User: The target is the cytochrome subunit of sulfide dehydrogenase from Gammaproteobacteria: MQLEKLGQAFLLSALTLASTAVWADADRSAMLSYTCVGCHGNNGSSTGPATPSIAGMNDEGFVEAMNAYASNERPSTIMGRIARGYTEEETAAMAKYFAAQKMVPAVQKADASKVAAGKELHDKYCEKCHEDGGTTDPDGTGILAGQWIPYLEYSLADYVDGTRPMGKKMKKKLNKMVKVKGKESIDTIIQYYGSHK

The starting nanobody, numbered sequentially like the target, is: EVQLVESGGGLVQAGESLRLSCAASGSISGIQYMGWYRQPPGKQREGVAAIGENGKTLYAESVKGRFAISKANAKNTVYLQMNSLRPEDTAVYYCKVLGNEQLYWGQGTQVTVSS

A model of the two together, with the target as the first chain:
Amino acid sequence: MQLEKLGQAFLLSALTLASTAVWADADRSAMLSYTCVGCHGNNGSSTGPATPSIAGMNDEGFVEAMNAYASNERPSTIMGRIARGYTEEETAAMAKYFAAQKMVPAVQKADASKVAAGKELHDKYCEKCHEDGGTTDPDGTGILAGQWIPYLEYSLADYVDGTRPMGKKMKKKLNKMVKVKGKESIDTIIQYYGSHK
Amino acid sequence: EVQLVESGGGLVQAGESLRLSCAASGSISGIQYMGWYRQPPGKQREGVAAIGENGKTLYAESVKGRFAISKANAKNTVYLQMNSLRPEDTAVYYCKVLGNEQLYWGQGTQVTVSS
Repeated sequence: MQLEKLGQAFLLSALTLASTAVWADADRSAMLSYTCVGCHGNNGSSTGPATPSIAGMNDEGFVEAMNAYASNERPSTIMGRIARGYTEEETAAMAKYFAAQKMVPAVQKADASKVAAGKELHDKYCEKCHEDGGTTDPDGTGILAGQWIPYLEYSLADYVDGTRPMGKKMKKKLNKMVKVKGKESIDTIIQYYGSHK
Repeated sequence: EVQLVESGGGLVQAGESLRLSCAASGSISGIQYMGWYRQPPGKQREGVAAIGENGKTLYAESVKGRFAISKANAKNTVYLQMNSLRPEDTAVYYCKVLGNEQLYWGQGTQVTVSS
């Protein structure tokens, strides 16, 4: 987008208008998302200790999470009240902003004695959906590698207790892991994710 | 119980200035964010200016250099100084506050800029 082309764009106006609309959408998405940085960090990379990083979250997964908070389908201490303050269109705009951000992994202490076993558990039970060691979010399931350990702990506890609903595939894999490897496997895999740099 | 009371809107001519204010009534604490949004006729609500707890400000590109956000913490009040107004600034202006672990919106105040 160049201002000189606007002076000539009387003849080329359709192309320059499309370019300005793209930048205006990005600006609006960033302005809406600024409300989140006090808790979730500058670009959505949280400084903890229990507030999750949301940078890099798949946009559909972001919208789904916000809608679930707003409806109280997903329990929260504050996120339901915040989520209800946005329209559907505003939530989608914020989702685009955070999907474009790169997560900065949490700087935290993980139990190093559990990391290798945690990797094996991830590879066997979780990798198909939480790809690349849990560093990507292709299906909107969340970035796990480098996430804050306290957040992972209470999130998985909510899944296990049934207070947070699980998707069918995740429920099946998590239940199988616990049945075969015992309940302590949950902490073991959390330490693997929390160790990521 | 918490209400955001906006004032300062009105009809002005292009090039003139307006100052909007928004005061939070009732018990509000832990304010982390105060900001101004606007909804132009027939368009989606868009952010105009924001000020964080630490005083850091952010502006929409369309208003940089013309608008200034400020706050008075003791009064739980946020202001928007709008200079060099243009017809494109015509909108309902809304105050937005994040406090008491909740998001609040004001009722809006109309700003109309005639050419």

Reply: All structures and binding changes here are computed predictions, not measurements.

User: Is a nanobody with isoleucine in place of Tyr59, leucine in place of Lys96 and phenylalanine in place of Leu103 expected to gain or lose affinity?

Reply: It is expected to lose heavily, so the start remains the baseline. No reliable pose emerges, but leucine cannot make Lys96's hydrogen bonds to target Thr35 and Tyr86, which may contribute.

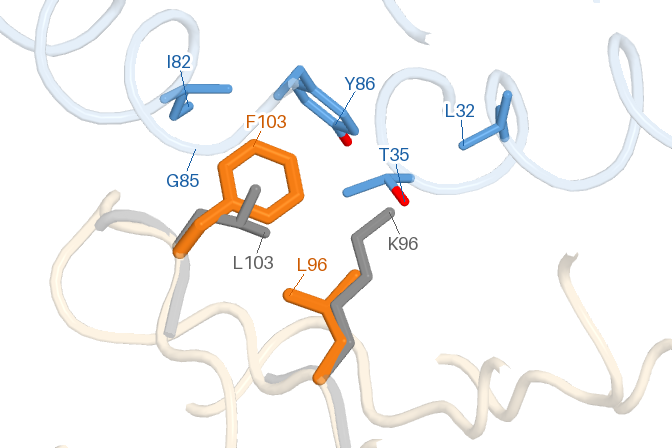
Binder Phe103 and Leu96 are overlaid on the baseline pose near target Thr35 and Tyr86, with old side chains gray, new ones orange and target residues blue. Here and below, any dashes link polar atoms that lie close in one sampled model; a bond that most other predictions lack is treated as absent in the text.

User: Is phenylalanine in place of each of Tyr33, Leu58 and Glu101 a binding gain, a loss or neutral?

Reply: A predicted gain, and this becomes the baseline. Like their predecessors, Phe33 rests against target Tyr34 and Thr35, and Phe58 against target Met31 and Tyr34. In CDR3, Phe101 gives up the salt bridge to target Arg81 but keeps its backbone hydrogen bond there and its contact with target Ile78.

Binder Glu61 and Asn100 gain backbone hydrogen bonds to target Asp27 and Arg81 respectively, while binder Ala50 leaves target Tyr34. Nonpolar rings may suit these largely hydrophobic patches, though no single mutation can take the credit.

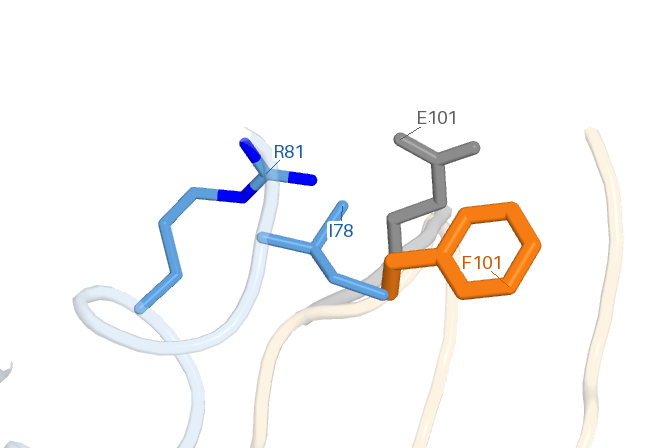
Phenylalanine replaces binder Glu101 near target Ile78 and Arg81.

User: Does binding tighten with glycine in place of Lys56, tyrosine in place of both Phe58 and Leu98, and arginine in place of Leu103?

Reply: No, it is predicted to be far weaker, with no dependable pose. Glycine cannot keep Lys56's hydrogen bond to target Asn42, and arginine brings charge where Leu103 lies against target Gly85 and Tyr86.

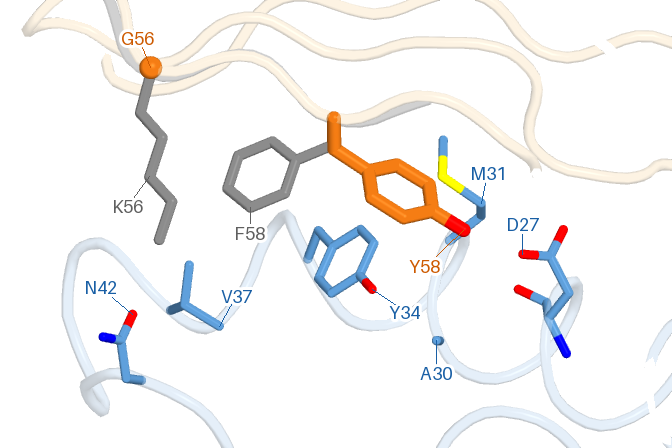
Binder Tyr58 and Gly56 are overlaid on the baseline pose near target Met31, Tyr34 and Asn42.

User: Would methionine in place of Phe33, arginine in place of Tyr59, leucine in place of Phe101 and phenylalanine in place of Leu103 improve our hit?

Reply: No, a large setback is predicted, and the placement is uncertain. Losing the CDR1 ring that meets target Tyr34 and Thr35 is one possible cause.

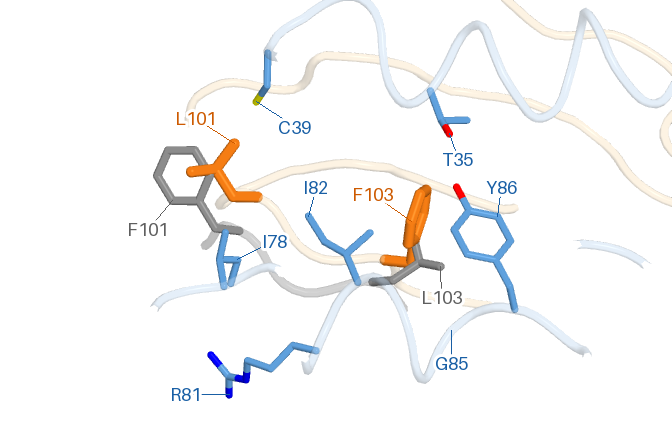
The binder's new Phe103 and Leu101 appear with target Ile78, Arg81 and Tyr86.

User: Should phenylalanine in place of Ser29, glutamine in place of Lys56 and glutamate in place of Gln102 enhance or reduce affinity?

Reply: They are expected to reduce it sharply. In the baseline, Ser29 has no steady partner, Lys56 bonds to target Asn42 and Gln102 leans on target Arg81. Without a credible mutant pose, the contacts leave this unexplained.

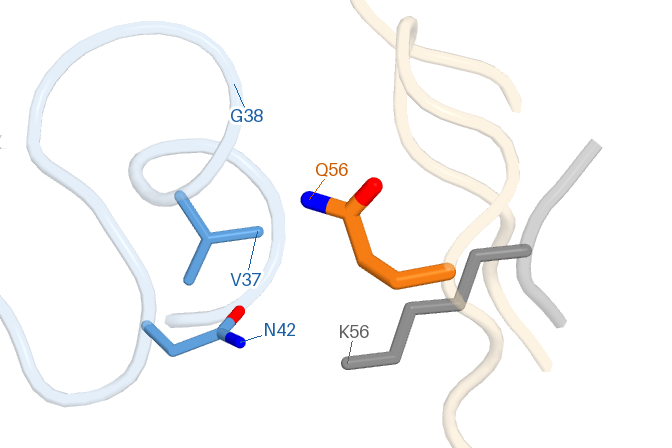
Glutamine replaces binder Lys56 near target Val37, Gly38 and Asn42.

User: Label this mutant gain, loss or neutral: proline in place of Tyr59, tyrosine in place of Phe101 and lysine in place of Leu103.

Reply: A large predicted loss, with no settled pose. Tyr59 only grazes target Met31, but proline could distort the CDR2 backbone, and lysine may be a poor substitute for leucine against target Tyr86.

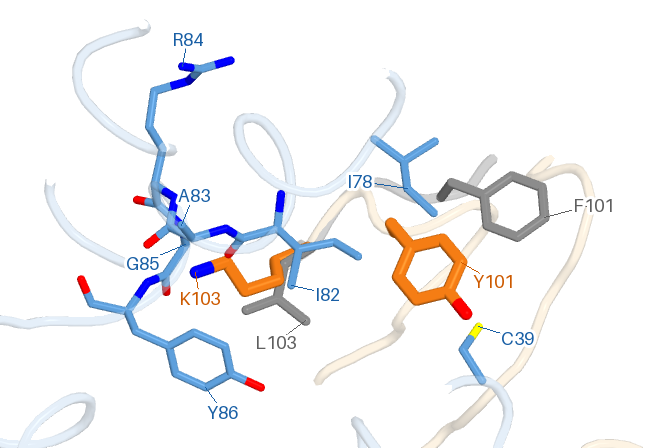
Binder Tyr101 and Lys103 are overlaid on the baseline pose near target Ile78, Gly85 and Tyr86.

User: Is binding tighter with leucine in place of Ala50, valine in place of Leu98, proline in place of Phe101 and arginine in place of Gln102?

Reply: No, modelled binding is much weaker and the geometry unresolved. Valine may fall short of target Thr35 and Ile82, which Leu98 reaches, while proline could disturb the backbone bond to target Arg81.

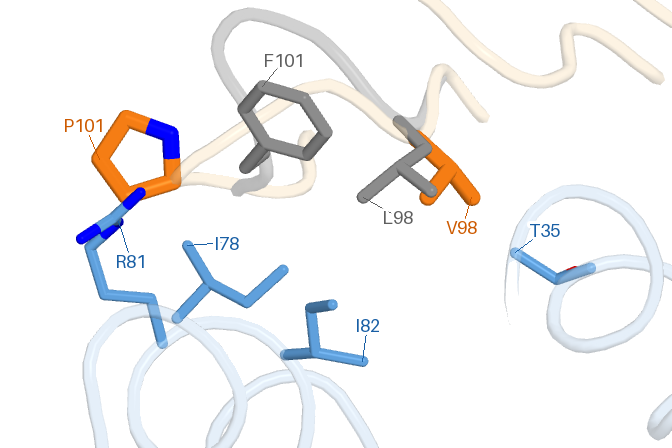
Binder Val98 and Pro101 are overlaid on the baseline pose near target Thr35, Arg81 and Ile82.

User: Would we do better with leucine in place of Phe33, isoleucine in place of both Phe58 and Lys96, and tyrosine in place of Leu103?

Reply: No, the prediction is far worse, and the nanobody sits differently. Ile96 touches target Tyr34, without lysine's bonds to target Thr35 and Tyr86. Position 103 leaves target Gly85 and Tyr86 for Ser33, Tyr34, Val37 and Asn42. New contacts need not mean a better interface.

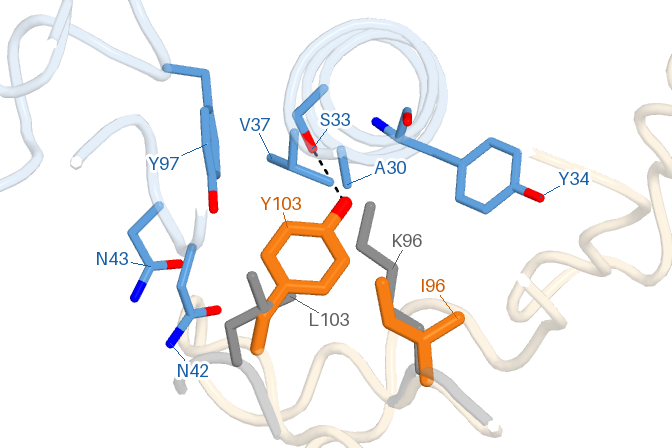
Binder Tyr103 and Ile96 appear near target Ser33, Tyr34 and Asn42, with the old binder overlaid on the new pose.

User: What happens to affinity with histidine in place of Phe33, isoleucine in place of Phe58, methionine in place of Tyr59 and phenylalanine in place of Leu98?

Reply: It is expected to fall steeply. No trustworthy pose results, but both phenylalanines that meet target Tyr34 are gone, possibly weakening that packing.

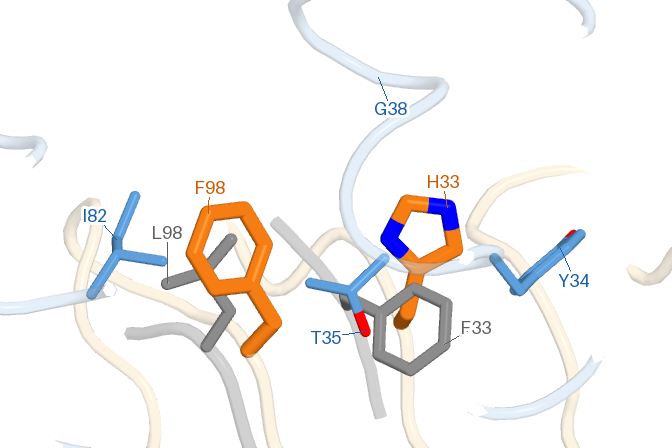
The binder's new His33 and Phe98 appear with target Tyr34, Thr35 and Ile82.

User: Gain, loss or neutral for tyrosine in place of both Phe33 and Phe58, with phenylalanine in place of Leu103?

Reply: A large computed loss, without a clear pose. The starting design accommodates Tyr33, so suspicion falls more on the added hydroxyl near target Met31 and Tyr34, or the extra bulk against target Gly85.

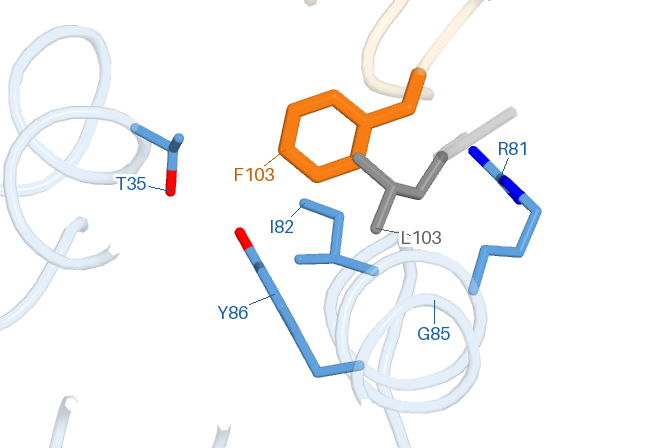
Phenylalanine replaces binder Leu103 near target Ile82, Gly85 and Tyr86.

User: Does a mutant with tyrosine in place of Phe33, Ala50 and Gln102, plus serine in place of Lys56, bind more tightly?

Reply: No, it is predicted to bind far less tightly and cannot be placed reliably. Ala50 only brushes target Met31, yet tyrosine might crowd that space, and serine may not reach target Asn42.

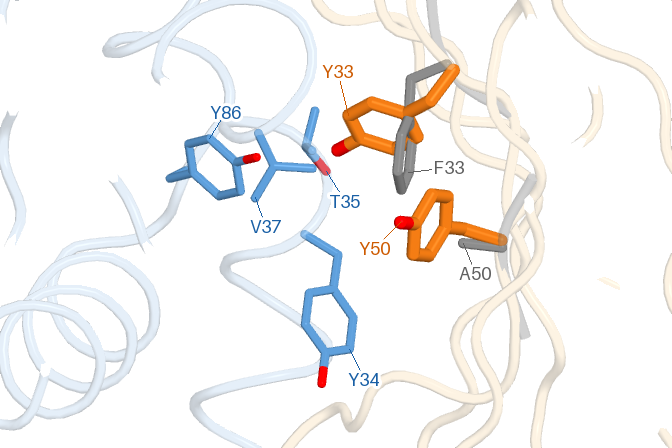
Binder Tyr33 and Tyr50 are overlaid on the baseline pose near target Tyr34, Thr35 and Val37.

User: Would lysine in place of Phe33, tyrosine in place of Phe58, phenylalanine in place of Leu98 and tryptophan in place of Phe101 be an improvement?

Reply: No, a major predicted setback, with the pose in doubt. Charge beside target Tyr34 could be costly, as could larger rings against target Ile78 and Ile82.

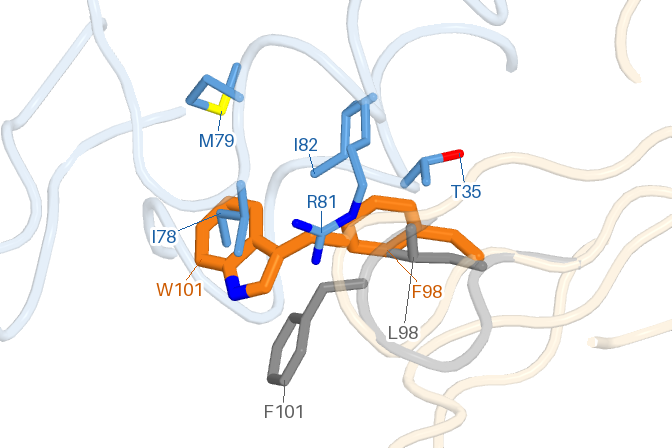
Binder Trp101 and Phe98 are overlaid on the baseline pose near target Ile78, Arg81 and Ile82.

User: How would you label glycine in place of Ala50, arginine in place of Lys96 and threonine in place of Leu103?

Reply: A heavy predicted loss, with no convincing pose. Arginine keeps the charge but may not reproduce lysine's bonding geometry at target Thr35 and Tyr86. Threonine also offers less nonpolar surface than leucine.

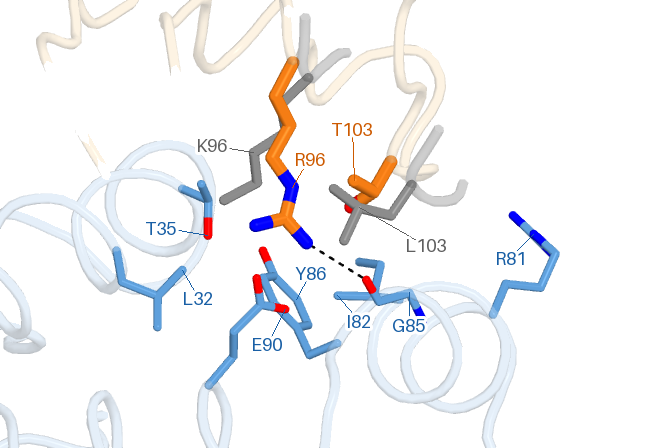
The binder's new Arg96 and Thr103 appear with target Thr35, Gly85 and Tyr86.

User: Are serine in place of Ala50, leucine in place of Lys56 and tryptophan in place of Phe101 affinity-enhancing or affinity-reducing together?

Reply: They are expected to be strongly reducing. The arrangement is uncertain, but tryptophan may be too bulky where phenylalanine meets target Ile78.

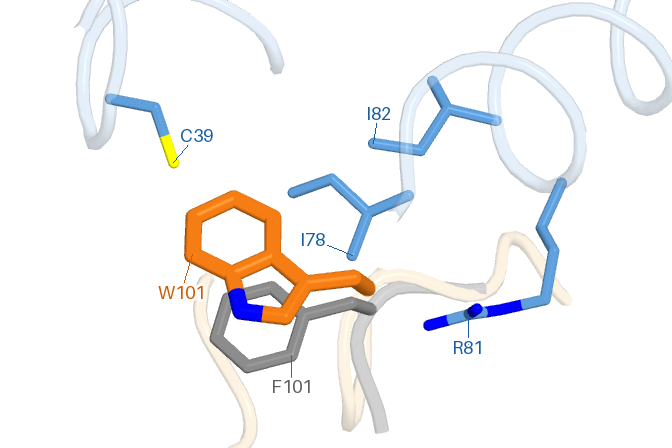
Binder Trp101 is overlaid on the baseline pose near target Ile78 and Arg81.

User: Does binding tighten with isoleucine in place of Gln32, leucine in place of Gly52, glutamine in place of Lys56 and valine in place of Phe101?

Reply: Yes, it is predicted to tighten, making this the baseline. In CDR2, Leu52 reaches target Val37 where glycine had no steady contact, a plausible hydrophobic gain, though its effect is not isolated. Ile32 newly skims target Gly38 and Cys39. Gln56 only grazes target Asn42, so lysine's hydrogen bond appears dispensable. Val101 loses the packing against target Ile78 but keeps the backbone bond to target Arg81.

Elsewhere, binder Tyr37 shifts its hydrogen bond from target Met31 to Thr35, binder Lys96 stops packing against target Tyr86, and binder Asn100 loses its bond to target Arg81.

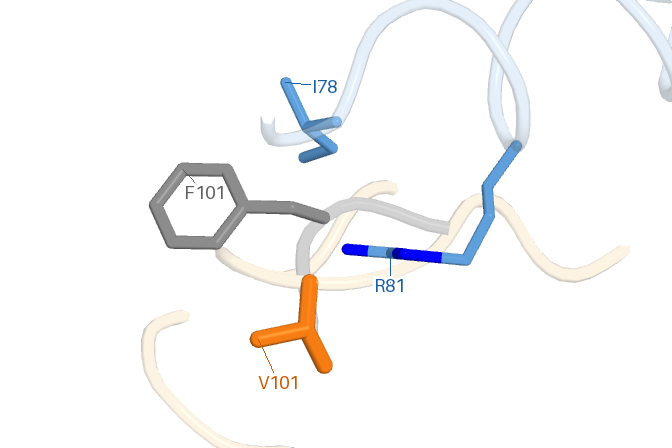
Valine replaces binder Phe101 near target Ile78 and Arg81.

User: Would tyrosine in place of Ile32, leucine in place of Phe33 and valine in place of Phe58 improve on that?

Reply: No, the computed result is a large setback with no firm pose. Smaller side chains at 33 and 58 may cover target Met31, Tyr34 and Thr35 less well than the rings do.

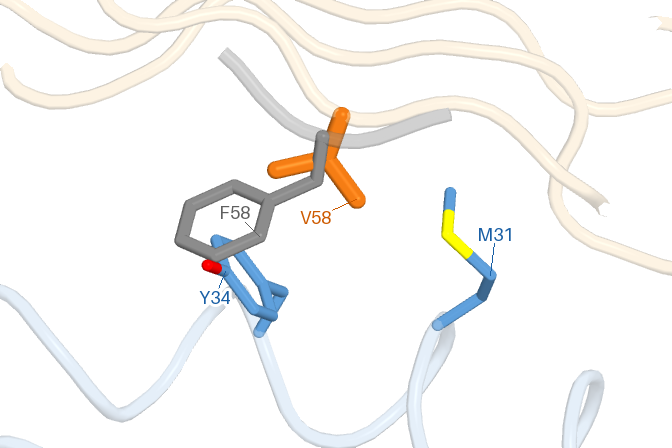
Valine replaces binder Phe58 near target Met31 and Tyr34.

User: Should affinity rise or fall with tyrosine in place of Leu52, aspartate in place of Phe58, arginine in place of Leu98 and leucine in place of Gln102?

Reply: It is expected to fall greatly, so the baseline stays. The pose is unresolved, but charges replace nonpolar contacts with target Met31, Tyr34 and Ile82, and burying them is probably unfavorable.

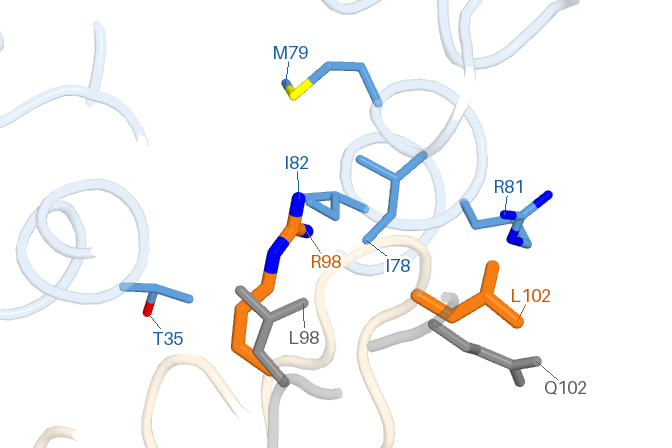
Binder Arg98 and Leu102 are overlaid on the baseline pose near target Thr35, Arg81 and Ile82.

User: Which design is best overall, and what does this target want?

Reply: The best carries Ile32, Phe33, Leu52, Gln56, Phe58 and Val101, and is predicted to bind far better than the start, with a confidently modelled interface: EVQLVESGGGLVQAGESLRLSCAASGSISGIIFMGWYRQPPGKQREGVAAILENGQTFYAESVKGRFAISKANAKNTVYLQMNSLRPEDTAVYYCKVLGNVQLYWGQGTQVTVSS

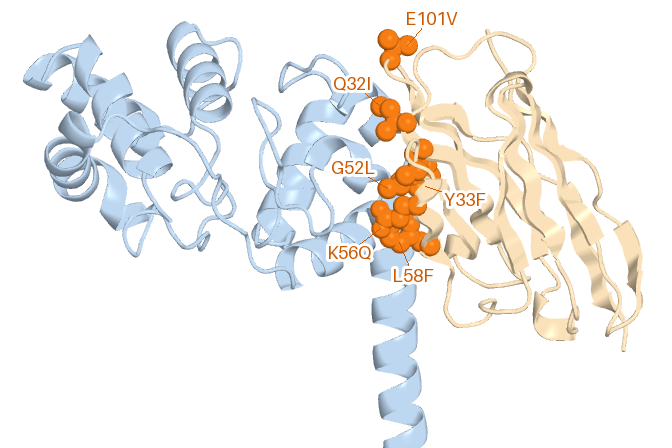
The final complex shows the target in pale blue and the binder in pale orange, with mutated side chains as orange spheres.

The predictions favor phenylalanines at binder positions 33 and 58 around target Tyr34, and leucine at 52 against target Val37. They favor keeping binder Lys96 bonded to target Thr35 and Tyr86, with leucines at 98 and 103 around target Ile82. Binder position 101 bonds to target Arg81 through its backbone and accepts phenylalanine or valine. The framework contributes too: its Tyr37 and Trp105 hydrogen-bond to target Thr35 and Gly85 respectively, and its Arg45 forms a salt bridge with target Glu90.

The predictions disfavor mutants that replace binder Lys96, Leu98 or Leu103, or put charge into the nonpolar contacts. Every mutant combines several mutations, so these single-position preferences remain inferences.